# Swapping side chains in a nanobody against a YdhG-like protein

The target is a bacterial YdhG-like domain-containing protein.

Target sequence: MSDSTVEDFLKSYNPEVRQLVLKTRAVVLAVIPDAIEQVDSPSKIIAYGFGLKYADLICAIAPYKSYVNLIFSQAAQLPDPRGLLTGTGKRARHVKIKTATDIESPGVRSLLEAAVASMTH

Starting nanobody, numbered sequentially along its chain: QVQLQESGGGLVQAGGSLRLSCTVSGRTLGSDVLGWFRQAAGKGREFVAAMIWDRDITYHTDSVKGRFTISKDSAKNTMYLQMNSLKPEDTAVYYCAHIKRVYVDNLLEAVDNWGQGTQVTVSS

Backbone model:
Amino acid sequence: MSDSTVEDFLKSYNPEVRQLVLKTRAVVLAVIPDAIEQVDSPSKIIAYGFGLKYADLICAIAPYKSYVNLIFSQAAQLPDPRGLLTGTGKRARHVKIKTATDIESPGVRSLLEAAVASMTH
Amino acid sequence: QVQLQESGGGLVQAGGSLRLSCTVSGRTLGSDVLGWFRQAAGKGREFVAAMIWDRDITYHTDSVKGRFTISKDSAKNTMYLQMNSLKPEDTAVYYCAHIKRVYVDNLLEAVDNWGQGTQVTVSS
Repeated sequence: MSDSTVEDFLKSYNPEVRQLVLKTRAVVLAVIPDAIEQVDSPSKIIAYGFGLKYADLICAIAPYKSYVNLIFSQAAQLPDPRGLLTGTGKRARHVKIKTATDIESPGVRSLLEAAVASMTH
Repeated sequence: QVQLQESGGGLVQAGGSLRLSCTVSGRTLGSDVLGWFRQAAGKGREFVAAMIWDRDITYHTDSVKGRFTISKDSAKNTMYLQMNSLKPEDTAVYYCAHIKRVYVDNLLEAVDNWGQGTQVTVSS
């Protein structure tokens, strides 16, 4: 919704995790500048997509105590040549981000670009 | 705290048009998501259309695409639903709603405030 809403959501997280979220958010918004950003406090995520329904969700940022997951909602068909996606869900996968270097991986940008391309058709 | 008031319902012949209005009060709208839902007699309430207030991004359910247009007048804090080419199947009570959260399976469960509803009746 707004930068102040994201700031409020992040208040309960330590400074290192907060910075990982903000850096991850910057990468997401650089690839998907028109995304609808939604803080979902009950689920403890920041969601991104091009619609209103769950099927319109592209990715989400989930902060934890010491790391961040970048979650891709429709990941089963995404090309992942660098093997960054993990998880056991039916459709969703995530990239675990423990450091700023993890965010800077070219594979993260490639996954975001592929996820956007799959939604624009 | 947001309060919603619909108007513009009525009786119309098939093929006709109506414009519904939803006036919002209680606070200033920003990135709020406002929507129209409808409920036909004996059925559940269903999503019709929604907008993200300050982004001018709109969505319509498939059965109304091309016939219904959601819009706003920011100066009047009013959302509209222009309904053209009305069919008897569009007969329902129409509700304005504030949707607190998106990216959910059921937008109805994400509504945190409803208007009182306005009846639209389309005769054949």

All structures and outcomes here come from computational predictions of the binding interface, not from measurements.

## 1. Candidate Y59L

Y59, in the binder's CDR2, rests against target I36, F50, G51 and L52. Once Y59L is introduced, the nanobody is predicted to bind more tightly, and this candidate becomes the baseline.

L59 contacts target L52 and K53. Binder V33 and I52 also reach target L52, while binder F47 lets go of it and binder S31 loses contact with target M1. The smaller leucine may let its neighbors settle more closely around this target loop.

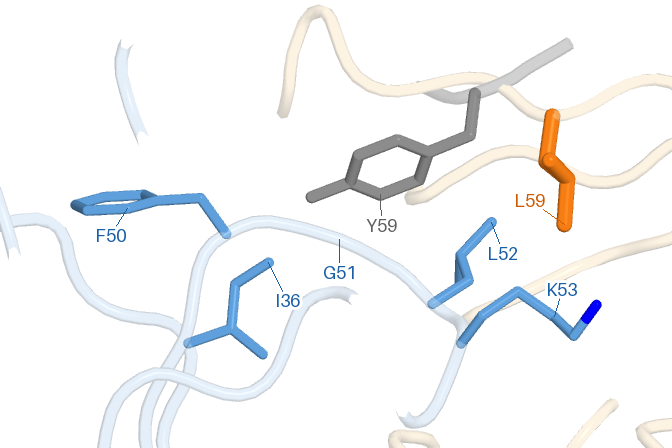
Y59L, with the old side chain in gray, the new one in orange, and target I36, F50, G51, L52 and K53 in blue. Here and below, any dashes link polar atoms that lie close in one sampled model; some don't hold up in repeat predictions, and the text doesn't count them.

## 2. Candidate K100R and V102T

In CDR3, K100 only grazes target Q38. Binder V102 contacts target Q38 and L52, and its backbone hydrogen-bonds to Q38. These swaps weaken predicted affinity, so the baseline stays.

R100 gains a salt bridge with target D40, and T102 adds hydrogen bonds to target Q38 and G51. However, binder Y103 and V104 lose hydrogen bonds to the target backbone at I36, L52 and Y54. The new polar contacts may not repay those losses.

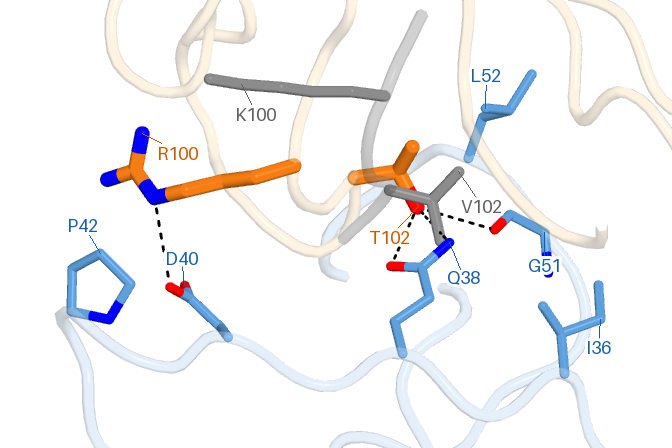
K100R and V102T with target Q38, D40, P42, G51 and L52.

## 3. Candidate Y103F and L107F

CDR3's Y103 lies against target I36, Q38, A47, Y48, G49, D56 and L57, hydrogen-bonding to the backbones of I36 and G49. Binder L107 touches target K53. The double variant probably binds better, according to the model, and becomes the baseline.

F103 gives up those hydrogen bonds but keeps the packing and a backbone bond to target L52. F107 reaches both target L52 and K53. A largely nonpolar site may suit a ring without a hydroxyl, or F107 may cover the loop better; the two effects cannot be separated.

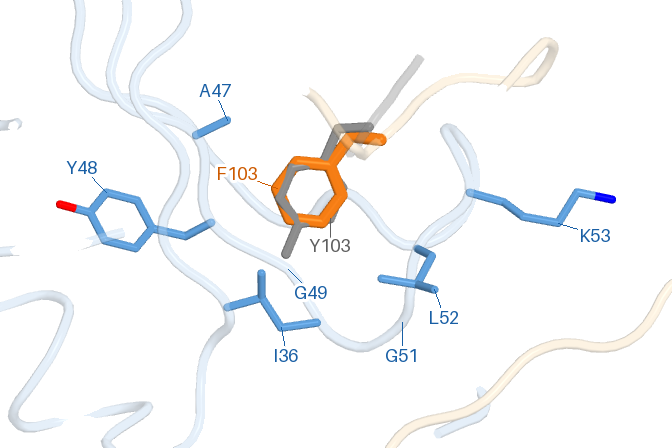
Y103F with target I36, A47, Y48, G49 and L52.

## 4. Candidate V102S and V104D

Binder V102 sits against target Q38 and L52, while V104, also in CDR3, shares a backbone hydrogen bond with target Y54. The pair of swaps greatly weakens modelled binding and is dropped.

S102 adds a hydrogen bond to target Q38 but loses the valine's packing, and D104 bonds to the backbone of target L52 instead of Y54. Lost nonpolar contact and a shifted backbone pairing could both contribute.

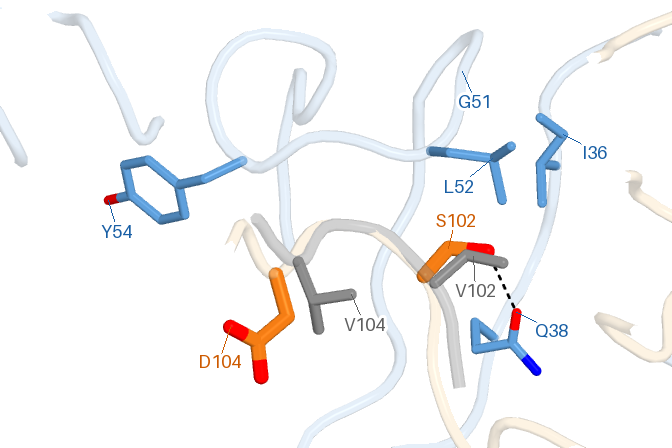
V102S and V104D with target Q38, L52 and Y54.

## 5. Candidate R55Y

R55 in CDR2 hydrogen-bonds to the backbone of target D34. R55Y is expected to weaken the complex, so arginine stays.

Y55 leans on target I36 and bonds to the backbone of target E37 instead. A flexible, positive side chain may be better suited to the loop around the acidic D34.

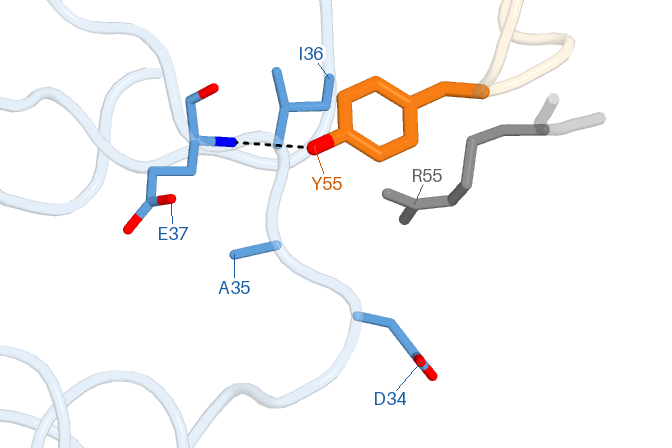
R55Y with target D34, A35, I36 and E37.

## 6. Candidate S31K and D105N

S31 in CDR1 can hydrogen-bond to the backbone of target M1, though that contact varies between predictions. D105 in CDR3 only brushes target K53 and Y54. According to the prediction, these swaps make the binder better at holding the target, and both join the baseline.

K31 has no steady partner, N105 scarcely reaches target Y54, and binder V102 loses its packing against target Q38. The contacts do not explain the gain. Both swaps make the binder more positive, which might help near the target's acidic residues.

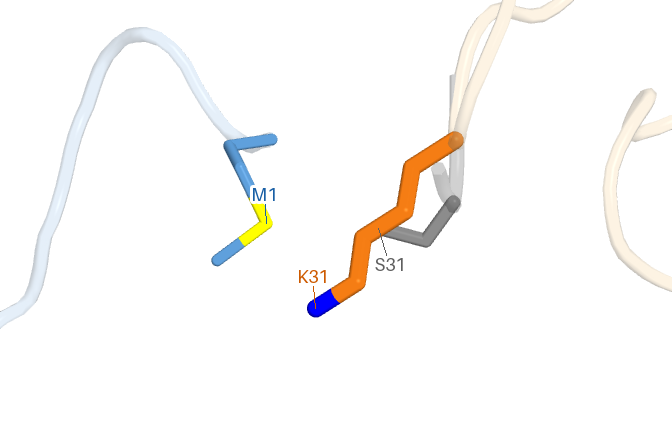
S31K with target M1.

## 7. Candidate F103Y and F107L

Binder F103 contacts target I36, Q38, A47, Y48, G49 and L57, and binder F107 covers target L52 and K53. Once the starting residues return at both positions, predicted binding becomes far weaker. The baseline keeps its phenylalanines.

Y103 regains its hydrogen bonds to target I36 and G49, while L107 makes only glancing contact with target L52. This agrees with candidate 3 and suggests that the phenylalanine pair's packing is worth more than the hydroxyl's bonds.

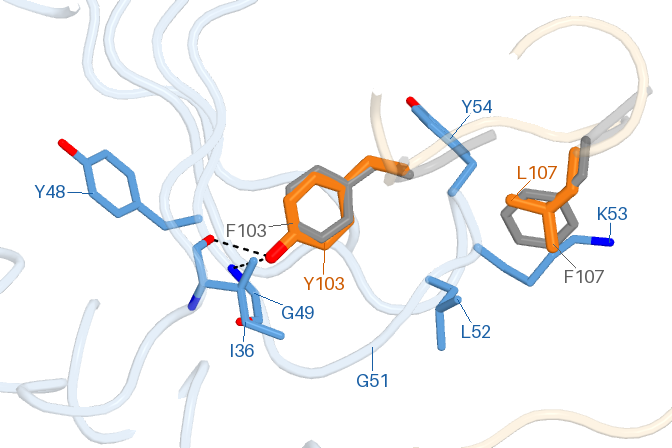
F103Y and F107L with target I36, Y48, G49, L52 and K53.

## 8. Candidate K100Y and N105W

Binder K100 and N105 make only marginal contact with target Q38 and Y54, respectively. Swapping in these aromatics sharply lowers computed affinity, and neither is kept.

W105 now lies against target Y54, while Y100 still hardly reaches target Q38. These contacts leave the large loss unexplained, though bulky rings might disturb the shape of CDR3.

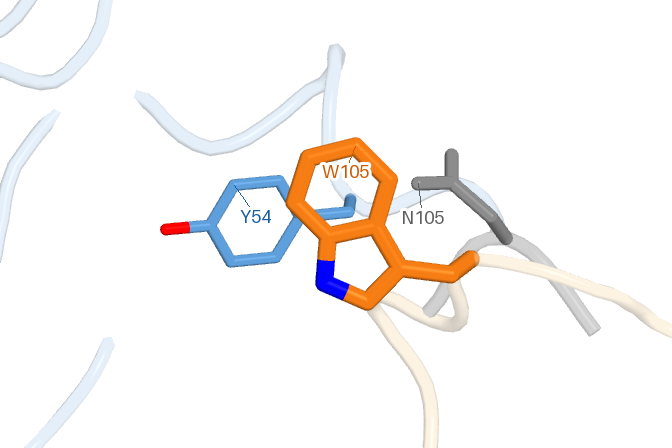
N105W with target Y54.

## 9. Candidate I57S

I57 in CDR2 packs against target I36. The I57S variant probably binds worse, by the prediction, so the baseline holds.

S57 only skims target I36 and L52, although binder R55 picks up contacts with target A35 and I36. Serine is likely too short and polar to replace the hydrophobic contact between two isoleucines.

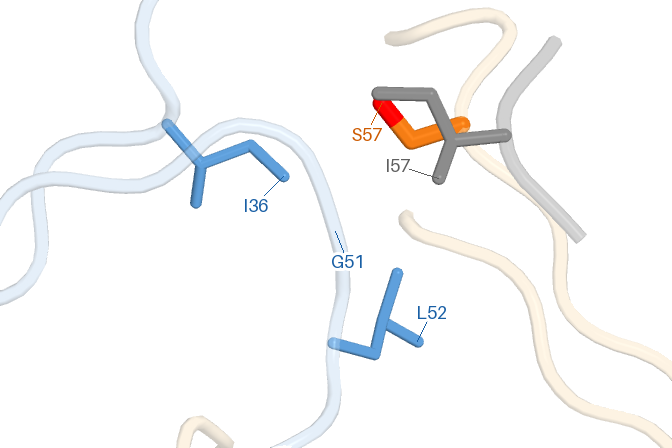
I57S with target I36, G51 and L52.

## 10. Candidate L59Y and V102I

Binder L59 touches target L52 and K53. Binder V102 also touches L52 and bonds through its backbone to target Q38. Together, the swaps leave predicted binding about unchanged, and the baseline is retained.

I102 preserves the valine's contacts, Y59 packs only against target K53, and binder F103 loses contact with target Q38. Binder R55 and R101 gain contacts with target A35 and D40, respectively. Isoleucine may be a fair substitute for valine, though opposing effects could be cancelling.

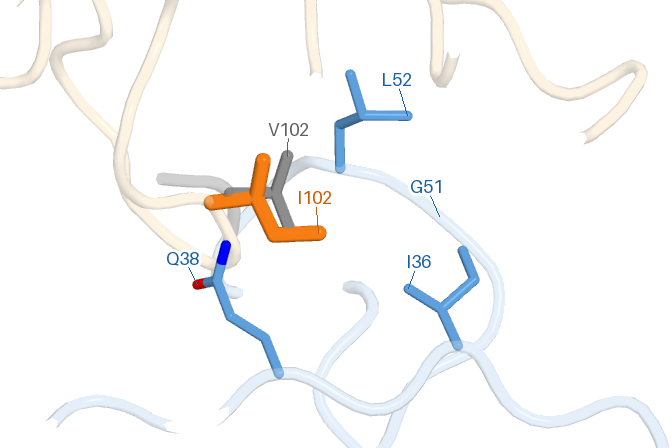
V102I with target I36, Q38, G51 and L52.

## 11. Candidate F103L and F107D

Binder F103 lies across the target strands carrying I36, Q38 and A47 to G49, while binder F107 rests on target L52 and K53. These swaps are expected to weaken the complex greatly and are discarded.

The model cannot place this variant reliably, so its contacts are unknown. Removing both rings plausibly costs too much nonpolar surface, and aspartate is a poor partner for leucine.

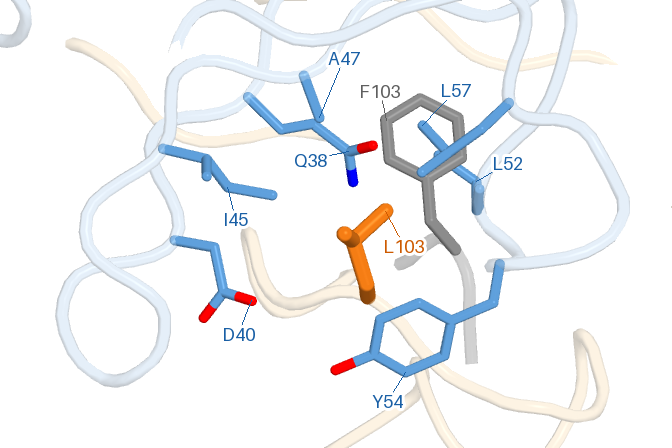
F103L with target Q38, D40, I45, A47, L52, Y54 and L57.

## 12. Candidate V102T

Binder V102 meets target L52 with its side chain and target Q38 with its backbone. According to the prediction, V102T makes the binder worse at holding the target, so valine remains.

T102 still touches L52, but the backbone hydrogen bond to Q38 is gone. Threonine has nearly the shape of valine, so this single swap points to polarity as the problem, consistent with candidates 2 and 4.

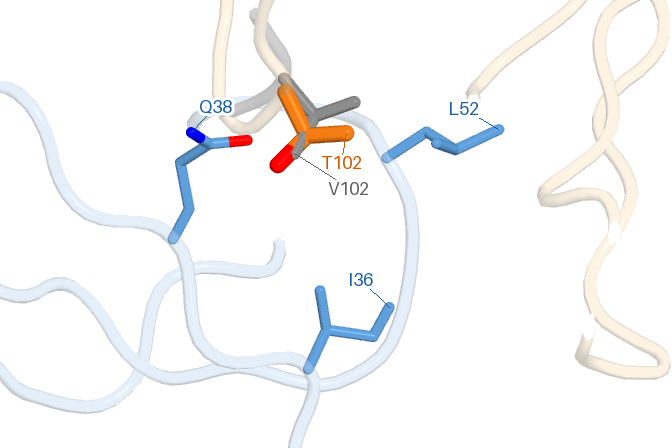
V102T with target I36, Q38 and L52.

## 13. Candidate R101N

In the baseline, CDR3's R101 makes only faint contact with target Q38 and D40. Once R101N is introduced, the nanobody is modelled as a weaker binder, and the swap is set aside.

N101 has similarly faint contact with target Q38 and V39, so direct contacts explain little. Arginine may offer longer-range attraction to target D40, its salt-bridge partner in the starting design.

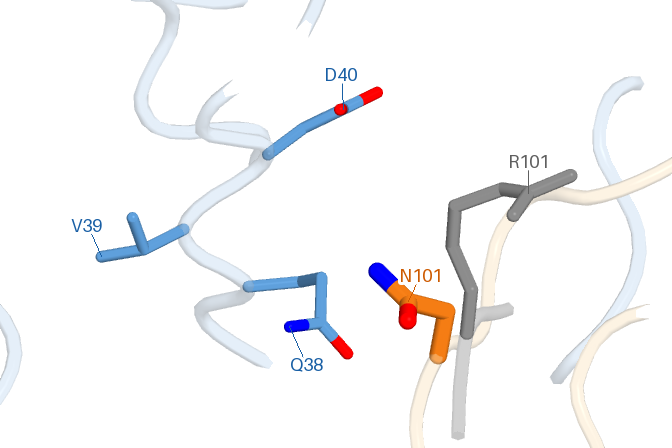
R101N with target Q38, V39 and D40.

## 14. Candidate R55I and F107D

Binder R55 bonds to the backbone of target D34, and binder F107 lies over target L52 and K53. This combination greatly reduces predicted affinity, leaving the baseline in place.

No trustworthy bound arrangement emerges. The same happens in candidate 11, which casts suspicion on the shared F107D, but that swap is never tested alone. Isoleucine also cannot make arginine's side-chain hydrogen bonds.

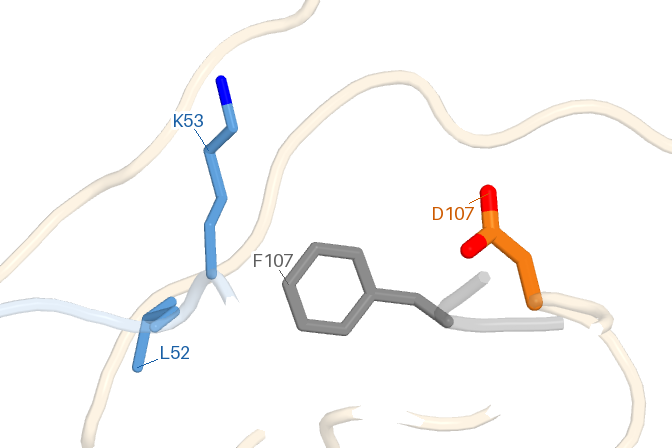
F107D with target L52 and K53, the variant overlaid on the baseline's pose.

## 15. Candidate V102Y and F107V

Binder V102 and F107 both contact target L52, with V102 also bonding to target Q38 and F107 touching target K53. The prediction is that this variant probably binds far worse, so it is not adopted.

Y102 spreads across target I36, Q38 and L52, while V107 keeps only target K53. Binder I52 loses its hold on target I36 and L52. The tyrosine may crowd out CDR2, and valine may be too short at position 107.

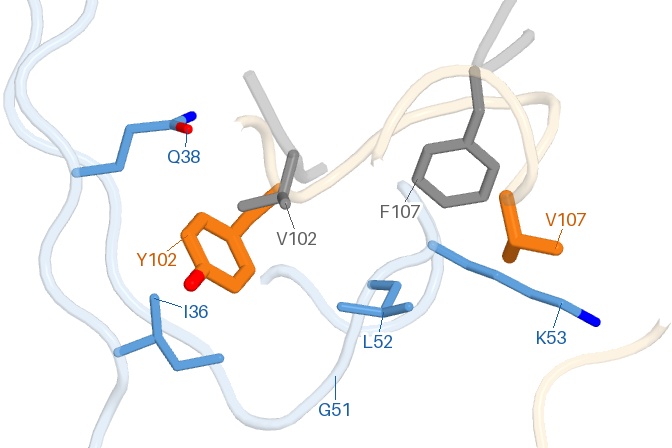
V102Y and F107V with target I36, Q38, L52 and K53.

## The resulting design and what the target wants

The best design is candidate 6, which carries S31K, Y59L, Y103F, D105N and L107F and is predicted to bind far better than the starting nanobody.

Final sequence: QVQLQESGGGLVQAGGSLRLSCTVSGRTLGKDVLGWFRQAAGKGREFVAAMIWDRDITLHTDSVKGRFTISKDSAKNTMYLQMNSLKPEDTAVYYCAHIKRVFVNNFLEAVDNWGQGTQVTVSS

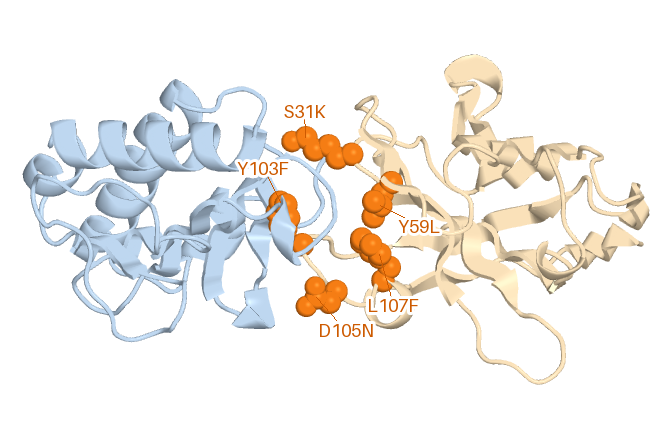
The whole final complex, with the target in pale blue, the binder in pale orange and the side chains that differ from the start as orange spheres.

The predictions favor nonpolar packing around target I36 and L52. In CDR3, they prefer phenylalanines at 103 and 107 as a pair, the first lying on the target's strands and the second covering its L52 and K53. Position 102 suits a compact, branched hydrophobic side chain such as valine. The backbones of binder residues 102, 103 and 104 anchor the loop through hydrogen bonds to target Q38, L52 and Y54, respectively.

In CDR2, the favored design uses aliphatic I52, I57 and L59 to extend the packing, with R55 reaching the backbone of target D34. Keeping binder R101 and adopting K31 with N105 is also favored, perhaps because of charge.

The predictions argue against polar residues at binder positions 57 and 102, and against combinations that shrink or charge 107 or put bulky rings at 100, 102 or 105. Extra hydrogen bonds or salt bridges are not expected to help if they cost existing packing or backbone pairing.